Designing a minibinder against a Rieske domain-containing protein

The starting design is a helical minibinder of 79 residues that rests mainly on its second helix. Its target is a Rieske domain-containing protein from Neoheterodontei, possibly one domain of a longer chain.

Target sequence: METRPPYSKSARLENDNDHNHSAVPLDEVLACSTSELPGRTSRKRLKIDGRDILIIKYGVNYYAMDSVCYHAGGPLYDGDIEELGGRLCLVCPWHKYKVCVDTGQNYYQSVDPFHPKTSVKWTAGSQRQRTHAVRVHEGNIYLKLTDRDGTLDSDKYNTEKQDNL

Starting design: MSLREDLREQLEIFRKKKKIFKQRQDESAREDVLEAFHEFLNVVASNQEEVKEFEDEVIKALEEMIESLKEVKEIYENQ

In silico complex, binder last:
Amino acid sequence: METRPPYSKSARLENDNDHNHSAVPLDEVLACSTSELPGRTSRKRLKIDGRDILIIKYGVNYYAMDSVCYHAGGPLYDGDIEELGGRLCLVCPWHKYKVCVDTGQNYYQSVDPFHPKTSVKWTAGSQRQRTHAVRVHEGNIYLKLTDRDGTLDSDKYNTEKQDNL
Amino acid sequence: MSLREDLREQLEIFRKKKKIFKQRQDESAREDVLEAFHEFLNVVASNQEEVKEFEDEVIKALEEMIESLKEVKEIYENQ
């Protein structure tokens, strides 16, 4: 596996502004049809090129990430989708870690430990979950997968060992 | 891994971040210590019923971390 820098930001691509109308870029893979993610909120777990990927639809937006939680390998793919403090998050069922779906950052309420009565603030920390860029074109969902280069905590839990089943 | 094991690992991460801060004493290292503390605290807050089974251990961990954060604050503010 060659190392690539991760995307600097979003886990999705804006496809409404693609004026080229060109063929699928070579660095993207077809994941599924939008019809496989019905309604206002839905999710689909897929194996693509040996990667265990979760795609989330929320409203008109799509997001993609590695399916297994960064902290203990819990089933993030079954997590609740919640809007918290202005961010859209998945909540891992095991220990309730919260992951921002667009950036993969851990997400928590911060306090001043010396003034615990002061205002509680929602805070995004470091990216811990690997995310992938998403582009929708003509009813199809394409992913630009980021490499598992070991720089994110989720990489150790999202491996190819699924073949041992 | 169990919640208890997860919180022990997070405490170790906090301790490692504190050691790094004591060497670097910059804002980024201080923020890493605070992030580790908040992650621990939020997991405890989100799993309060299960935490009751080992509450004494969690209280001791929080006391250690708060004392450590006092030390971090004093070092950082004396620059």

The binder's second helix lies across target strands carrying Lys96, Tyr97 and Tyr108. Its N-terminus and first helix meet the target's His95 and Tyr97, and its fourth helix covers a target loop containing Pro113 and Phe114.

All structures and binding outcomes here are computational predictions, and none comes from an assay. Each mutant is built on, and compared with, the best design so far, called the working design.

Q: Binder Ser46, on the second helix, packs against target Lys96. What does Ser46 to Asp do?

A: Predicted binding is stronger, and the mutant becomes the working design. Asp46 still packs against Lys96 and adds a salt bridge to target Lys98. A negative charge probably suits this pair of lysines.

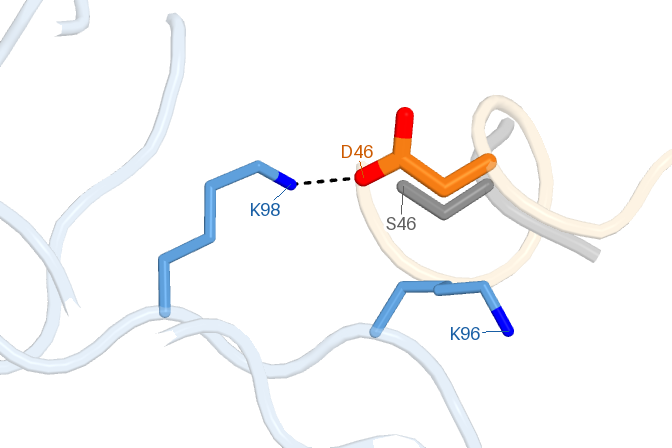
Ser46 to Asp beside target Lys96 and Lys98, with the old side chain gray, the new one orange and target residues blue. Only one of the repeated predictions is pictured each time, with dashes for its possible hydrogen bonds; the text goes by what most predictions agree on, which may be fewer bonds.

Q: Gln10, on the binder's first helix, hydrogen-bonds to and packs against target Tyr97. What follows from Gln10 to Ala?

A: The mutant is predicted to bind worse, so Gln10 stays. Alanine makes no lasting contact, presumably because its methyl group is too short and cannot hydrogen-bond.

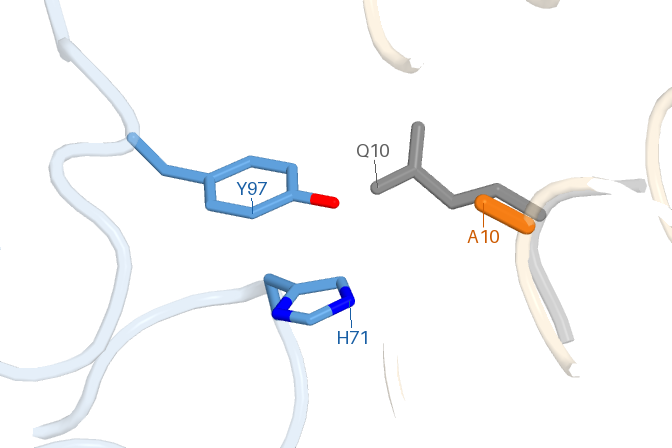
Gln10 to Ala, with target His71 and Tyr97.

Q: Asp32, on the binder's second helix, has no persistent contact with the target. How does Asp32 to Glu fare?

A: Predicted binding is essentially unchanged, and Asp32 is retained. Glutamate keeps the charge and also stays clear of the target, which likely explains the result.

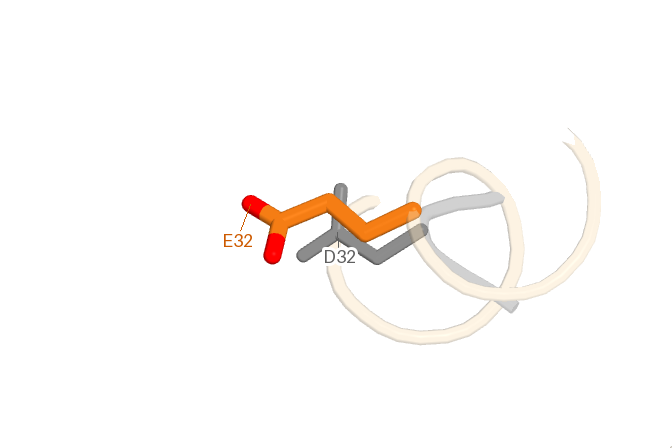
Asp32 to Glu, with no target residue near enough to draw.

Q: Binder Asp46 packs against target Lys96 and pairs with Lys98. What about Asp46 to Gln?

A: The modelled interaction gets weaker, and Asp46 remains. Glutamine keeps the packing but loses the salt bridge, and binder Met1 loses contact with target Ala72. Neutral serine and glutamine both trail aspartate, suggesting that the charge matters.

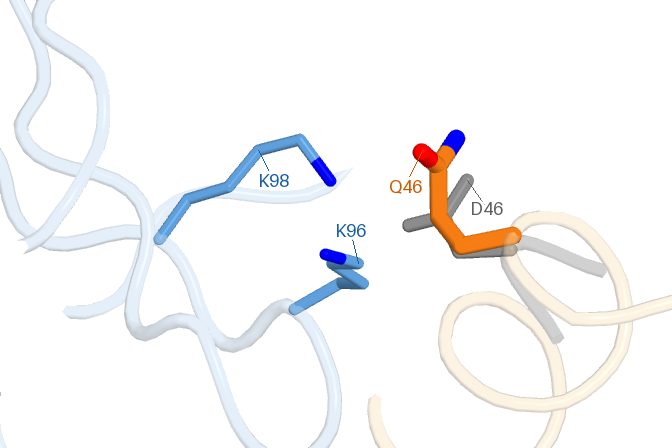
Asp46 to Gln, with target Lys96 and Lys98.

Q: Binder Ser2 grazes target His95, Val43 packs against target Tyr97, and Asp46 meets the two lysines. What happens with Ser2 to Asn, Val43 to Trp and Asp46 to Trp together?

A: Predicted binding is far weaker, and the mutant is dropped. No reliable binding arrangement emerges. Two bulky rings may crowd the interface, and the acidic charge is gone, but no single substitution can be blamed.

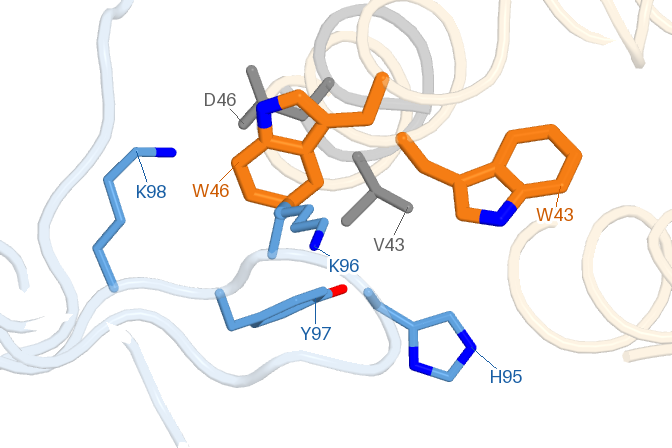
Asp46 to Trp and Val43 to Trp, with target His95, Lys96, Tyr97 and Lys98.

Q: Binder Gln25, in a loop, and Glu31, on the second helix, make no regular target contact. Glu39, on the same helix, hydrogen-bonds to target Tyr70 and Asn106, packs against Tyr97 and forms a salt bridge with Arg128. What comes of Gln25 to Gly, Glu31 to Gln and Glu39 to Met?

A: The modelled interface improves, and all three enter the working design. Gly25 and Gln31 remain out of contact, while Met39 trades the polar bonds for packing against target Tyr97 and Tyr108. Binder Glu35 loses its hydrogen bonds to target Ser126, and binder Met1 leaves target Ala72. A flexible nonpolar chain may suit the two rings better than a charge does, though the gain belongs to the three substitutions jointly.

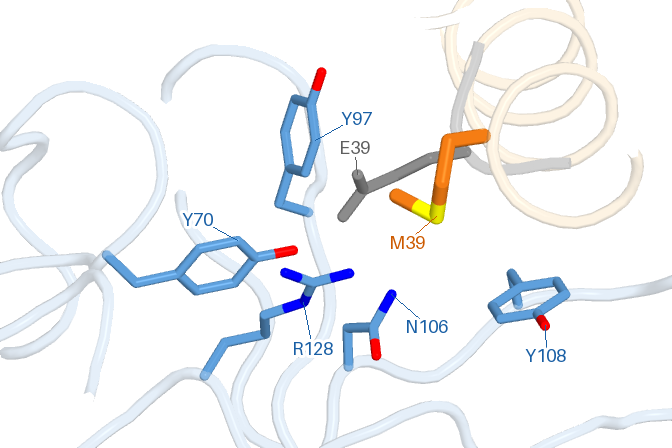
Glu39 to Met, with target Tyr70, Tyr97, Asn106, Tyr108 and Arg128.

Q: Leu41, on the binder's second helix, only brushes target Val111. What is the effect of Leu41 to Ala?

A: The predicted effect is negative, so Leu41 is kept. Ala41 has no lasting target contact, although binder Met1 regains target Ala72. So light a contact hardly explains the loss, and leucine may also support the binder's own fold.

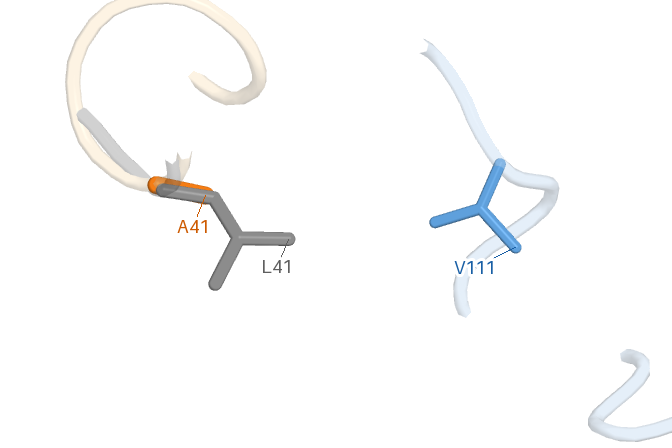
Leu41 to Ala, with target Val111.

Q: Asp6, on the binder's first helix, hydrogen-bonds to and packs against target His71, His95 and Tyr97. How does Asp6 to Thr compare?

A: Predicted binding is weaker, and Asp6 stays. Threonine touches both histidines but hydrogen-bonds only to His95 and loses Tyr97. Binder Leu3 also loses its backbone bond to His95, and binder Asn42 its packing against target Gln109. One hydroxyl apparently cannot replace a carboxylate serving three partners.

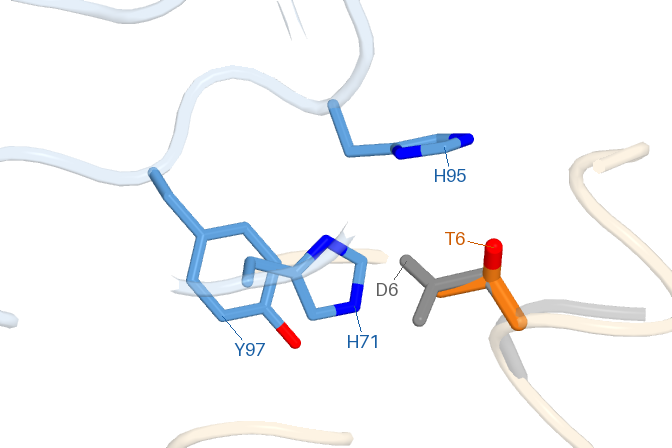
Asp6 to Thr, with target His71, His95 and Tyr97.

Q: Leu3, early in the binder's first helix, packs against target His95 and bonds to it through its own backbone. What does Leu3 to Tyr do?

A: The mutant is predicted to bind about equally well, and Leu3 remains. Tyrosine packs against His95 and hydrogen-bonds to the backbone of target Trp94. However, the backbone bond to His95 goes, binder Asp6 loses its His95 bond and Tyr97 packing, and binder Asn42 stops packing against target Gln109. Gains and losses seem to cancel.

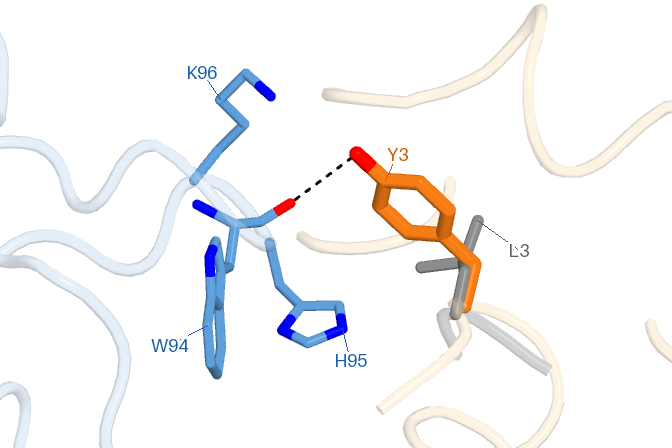
Leu3 to Tyr, with target Trp94, His95 and Lys96.

Q: Binder Leu3 sits against target His95, Asp46 meets target Lys96 and Lys98, and Ile66, on the fourth helix, grazes target Pro113. What results from Leu3 to Asp, Asp46 to Glu and Ile66 to Val?

A: The modelled interface deteriorates sharply, and none is adopted. Glu46 keeps both lysine contacts, but Asp3 and Val66 have no steady partners. Binder Asp6 loses target His71 and its hydrogen bond to Tyr97, while binder Asp32 gains a salt bridge to target Arg128. Disruption around the first helix is a plausible cause, although the substitutions are not separated.

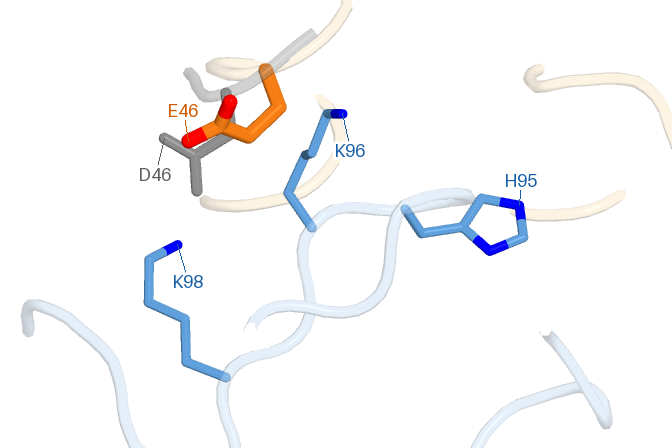
Asp46 to Glu, with target His95, Lys96 and Lys98.

Q: Binder Glu35 hydrogen-bonds to target Asn106, packs against Tyr108 and pairs with Arg128. Binder Met39 lies against the two tyrosines, and Asn47, in the loop after the second helix, packs against target His95 and bonds to its backbone. What about Glu35 to Lys, Met39 to Gln and Asn47 to Lys?

A: This mutant is predicted to bind much worse and is set aside, with no dependable placement on the target. Lys35 could repel Arg128, Gln39 is more polar, and Lys47 may not fit against His95. Any of these could contribute.

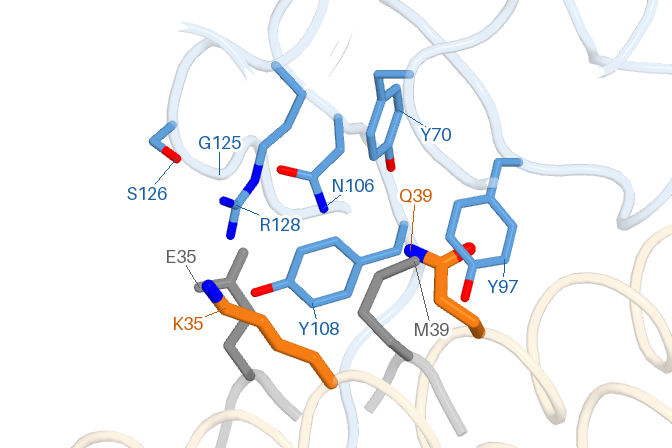
Glu35 to Lys and Met39 to Gln, with target residues including Tyr97, Asn106, Tyr108 and Arg128.

Q: Binder Asp6 bonds to target His71, His95 and Tyr97, Gln10 to Tyr97, and Asn47 to the His95 backbone. How do Asp6 to Glu, Gln10 to Glu and Asn47 to Phe fare together?

A: The predicted effect is strongly negative, so the working design stands. The binder's position becomes uncertain. Changing length, charge and polarity at once may upset the hydrogen bonds around His95 and Tyr97, but each substitution's share is unknown.

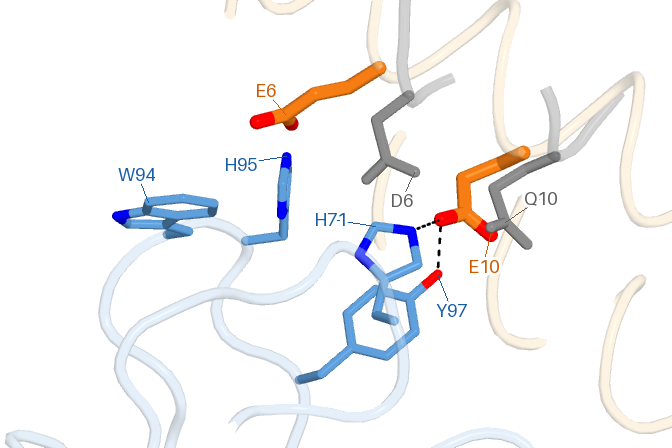
Asp6 to Glu and Gln10 to Glu, with target His71, Trp94, His95 and Tyr97.

Q: Binder Asn47 packs against target His95 and bonds to its backbone. What does Asn47 to Gln do alone?

A: The modelled interaction gets far weaker, and Asn47 is retained. No trustworthy arrangement is found. Glutamine offers the same amide one carbon farther out, so exact reach probably matters. Losing Asn47 might likewise account for the mutants carrying lysine or phenylalanine there.

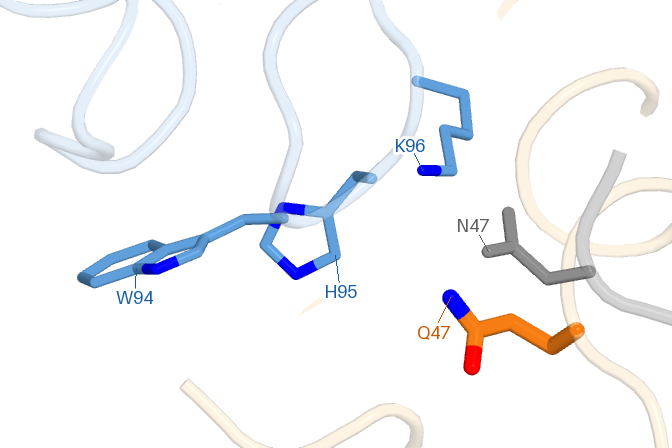
Asn47 to Gln, with target Trp94, His95 and Lys96.

Q: Binder Ser2 grazes target His95, while Phe37 on the second helix and Leu69 on the fourth pack against target Pro113. What follows from Ser2 to Glu, Phe37 to Lys and Leu69 to Trp?

A: Predicted binding is much weaker, and the mutant is discarded. The binder cannot be placed with confidence. Added charge and bulk may spoil the nonpolar pocket around Pro113, though Glu2 could also play a part.

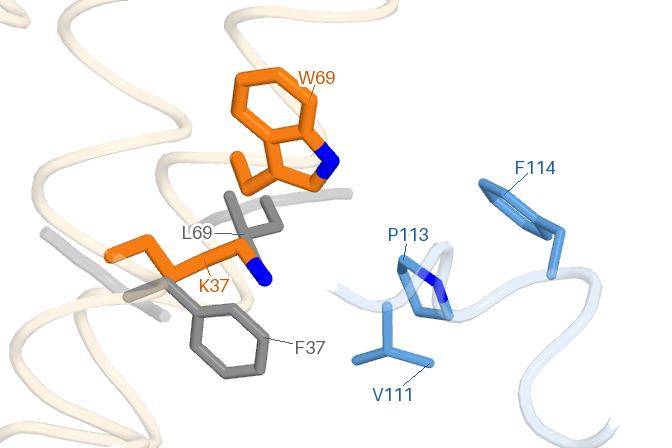
Leu69 to Trp and Phe37 to Lys, with target Val111, Pro113 and Phe114.

Q: Binder Ile66 makes only glancing contact with target Pro113. What is the effect of Ile66 to Leu?

A: The mutant is predicted to bind better and becomes the working design. Leucine touches Pro113 just as lightly, so the contacts do not explain the gain. Its greater preference for helices may help.

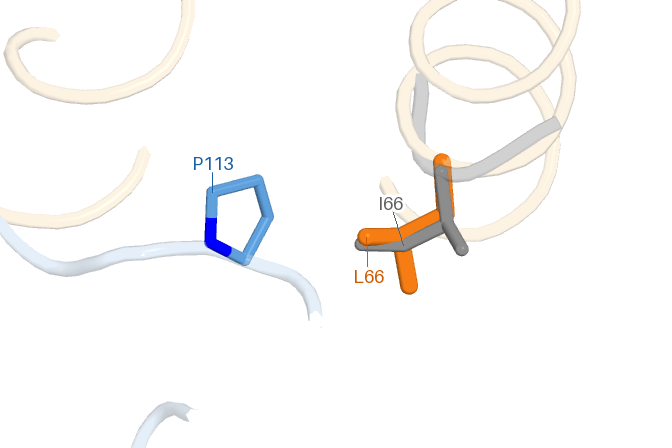
Ile66 to Leu, with target Pro113.

Q: Leu34, on the binder's second helix, packs against target Pro113. What happens with Leu34 to Ser?

A: The modelled interface deteriorates, so Leu34 stays. Serine makes no lasting contact and is probably too small and polar to cover the proline ring.

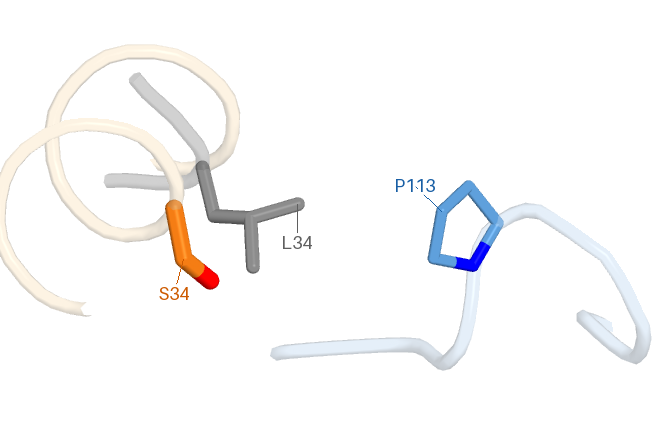
Leu34 to Ser, with target Pro113.

The best design overall carries Gln25 to Gly, Glu31 to Gln, Glu39 to Met, Ser46 to Asp and Ile66 to Leu. It is predicted to bind far better than the starting design, with a confidently modelled interface.

Final design: MSLREDLREQLEIFRKKKKIFKQRGDESARQDVLEAFHMFLNVVADNQEEVKEFEDEVIKALEEMLESLKEVKEIYENQ

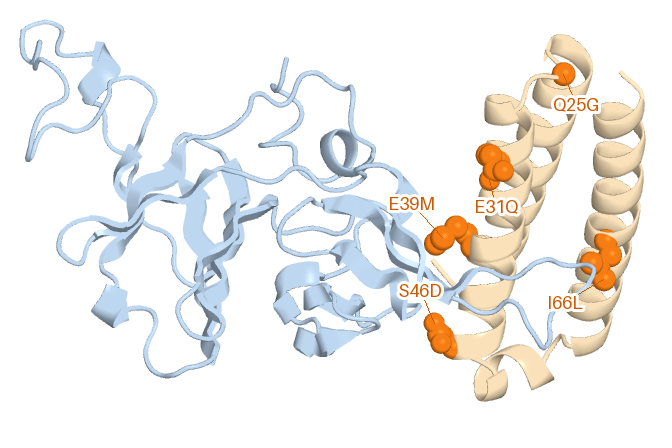
The final complex, with the target pale blue, the binder pale orange and side chains that differ from the start as orange spheres.

Around the target's His71, His95 and Tyr97, the predictions favor precisely sized polar side chains: binder Asp6, Gln10 and especially Asn47. Leucine or tyrosine serves at binder position 3. Facing target Lys96 and Lys98, they favor aspartate at position 46.

Along the target's strands, the favored design places Met39 and Val43 against tyrosine, His38 and Asn42 against the backbone of target Val111 and Gln109, and Glu35 beside target Arg128, although none of these is tested alone. Around target Pro113 it uses nonpolar Leu34, Phe37, Leu66 and Leu69, with Leu41 near target Val111 and Lys70 and Lys73 against target Phe114.

The predictions argue against shrinking binder Gln10, Leu34 or Leu41, replacing Asp6 with threonine, neutralizing Asp46 or lengthening Asn47. Less certainly, since these come only in combinations, they discourage tryptophan at positions 43, 46 and 69, lysine at 35 and 37, and aspartate at 3.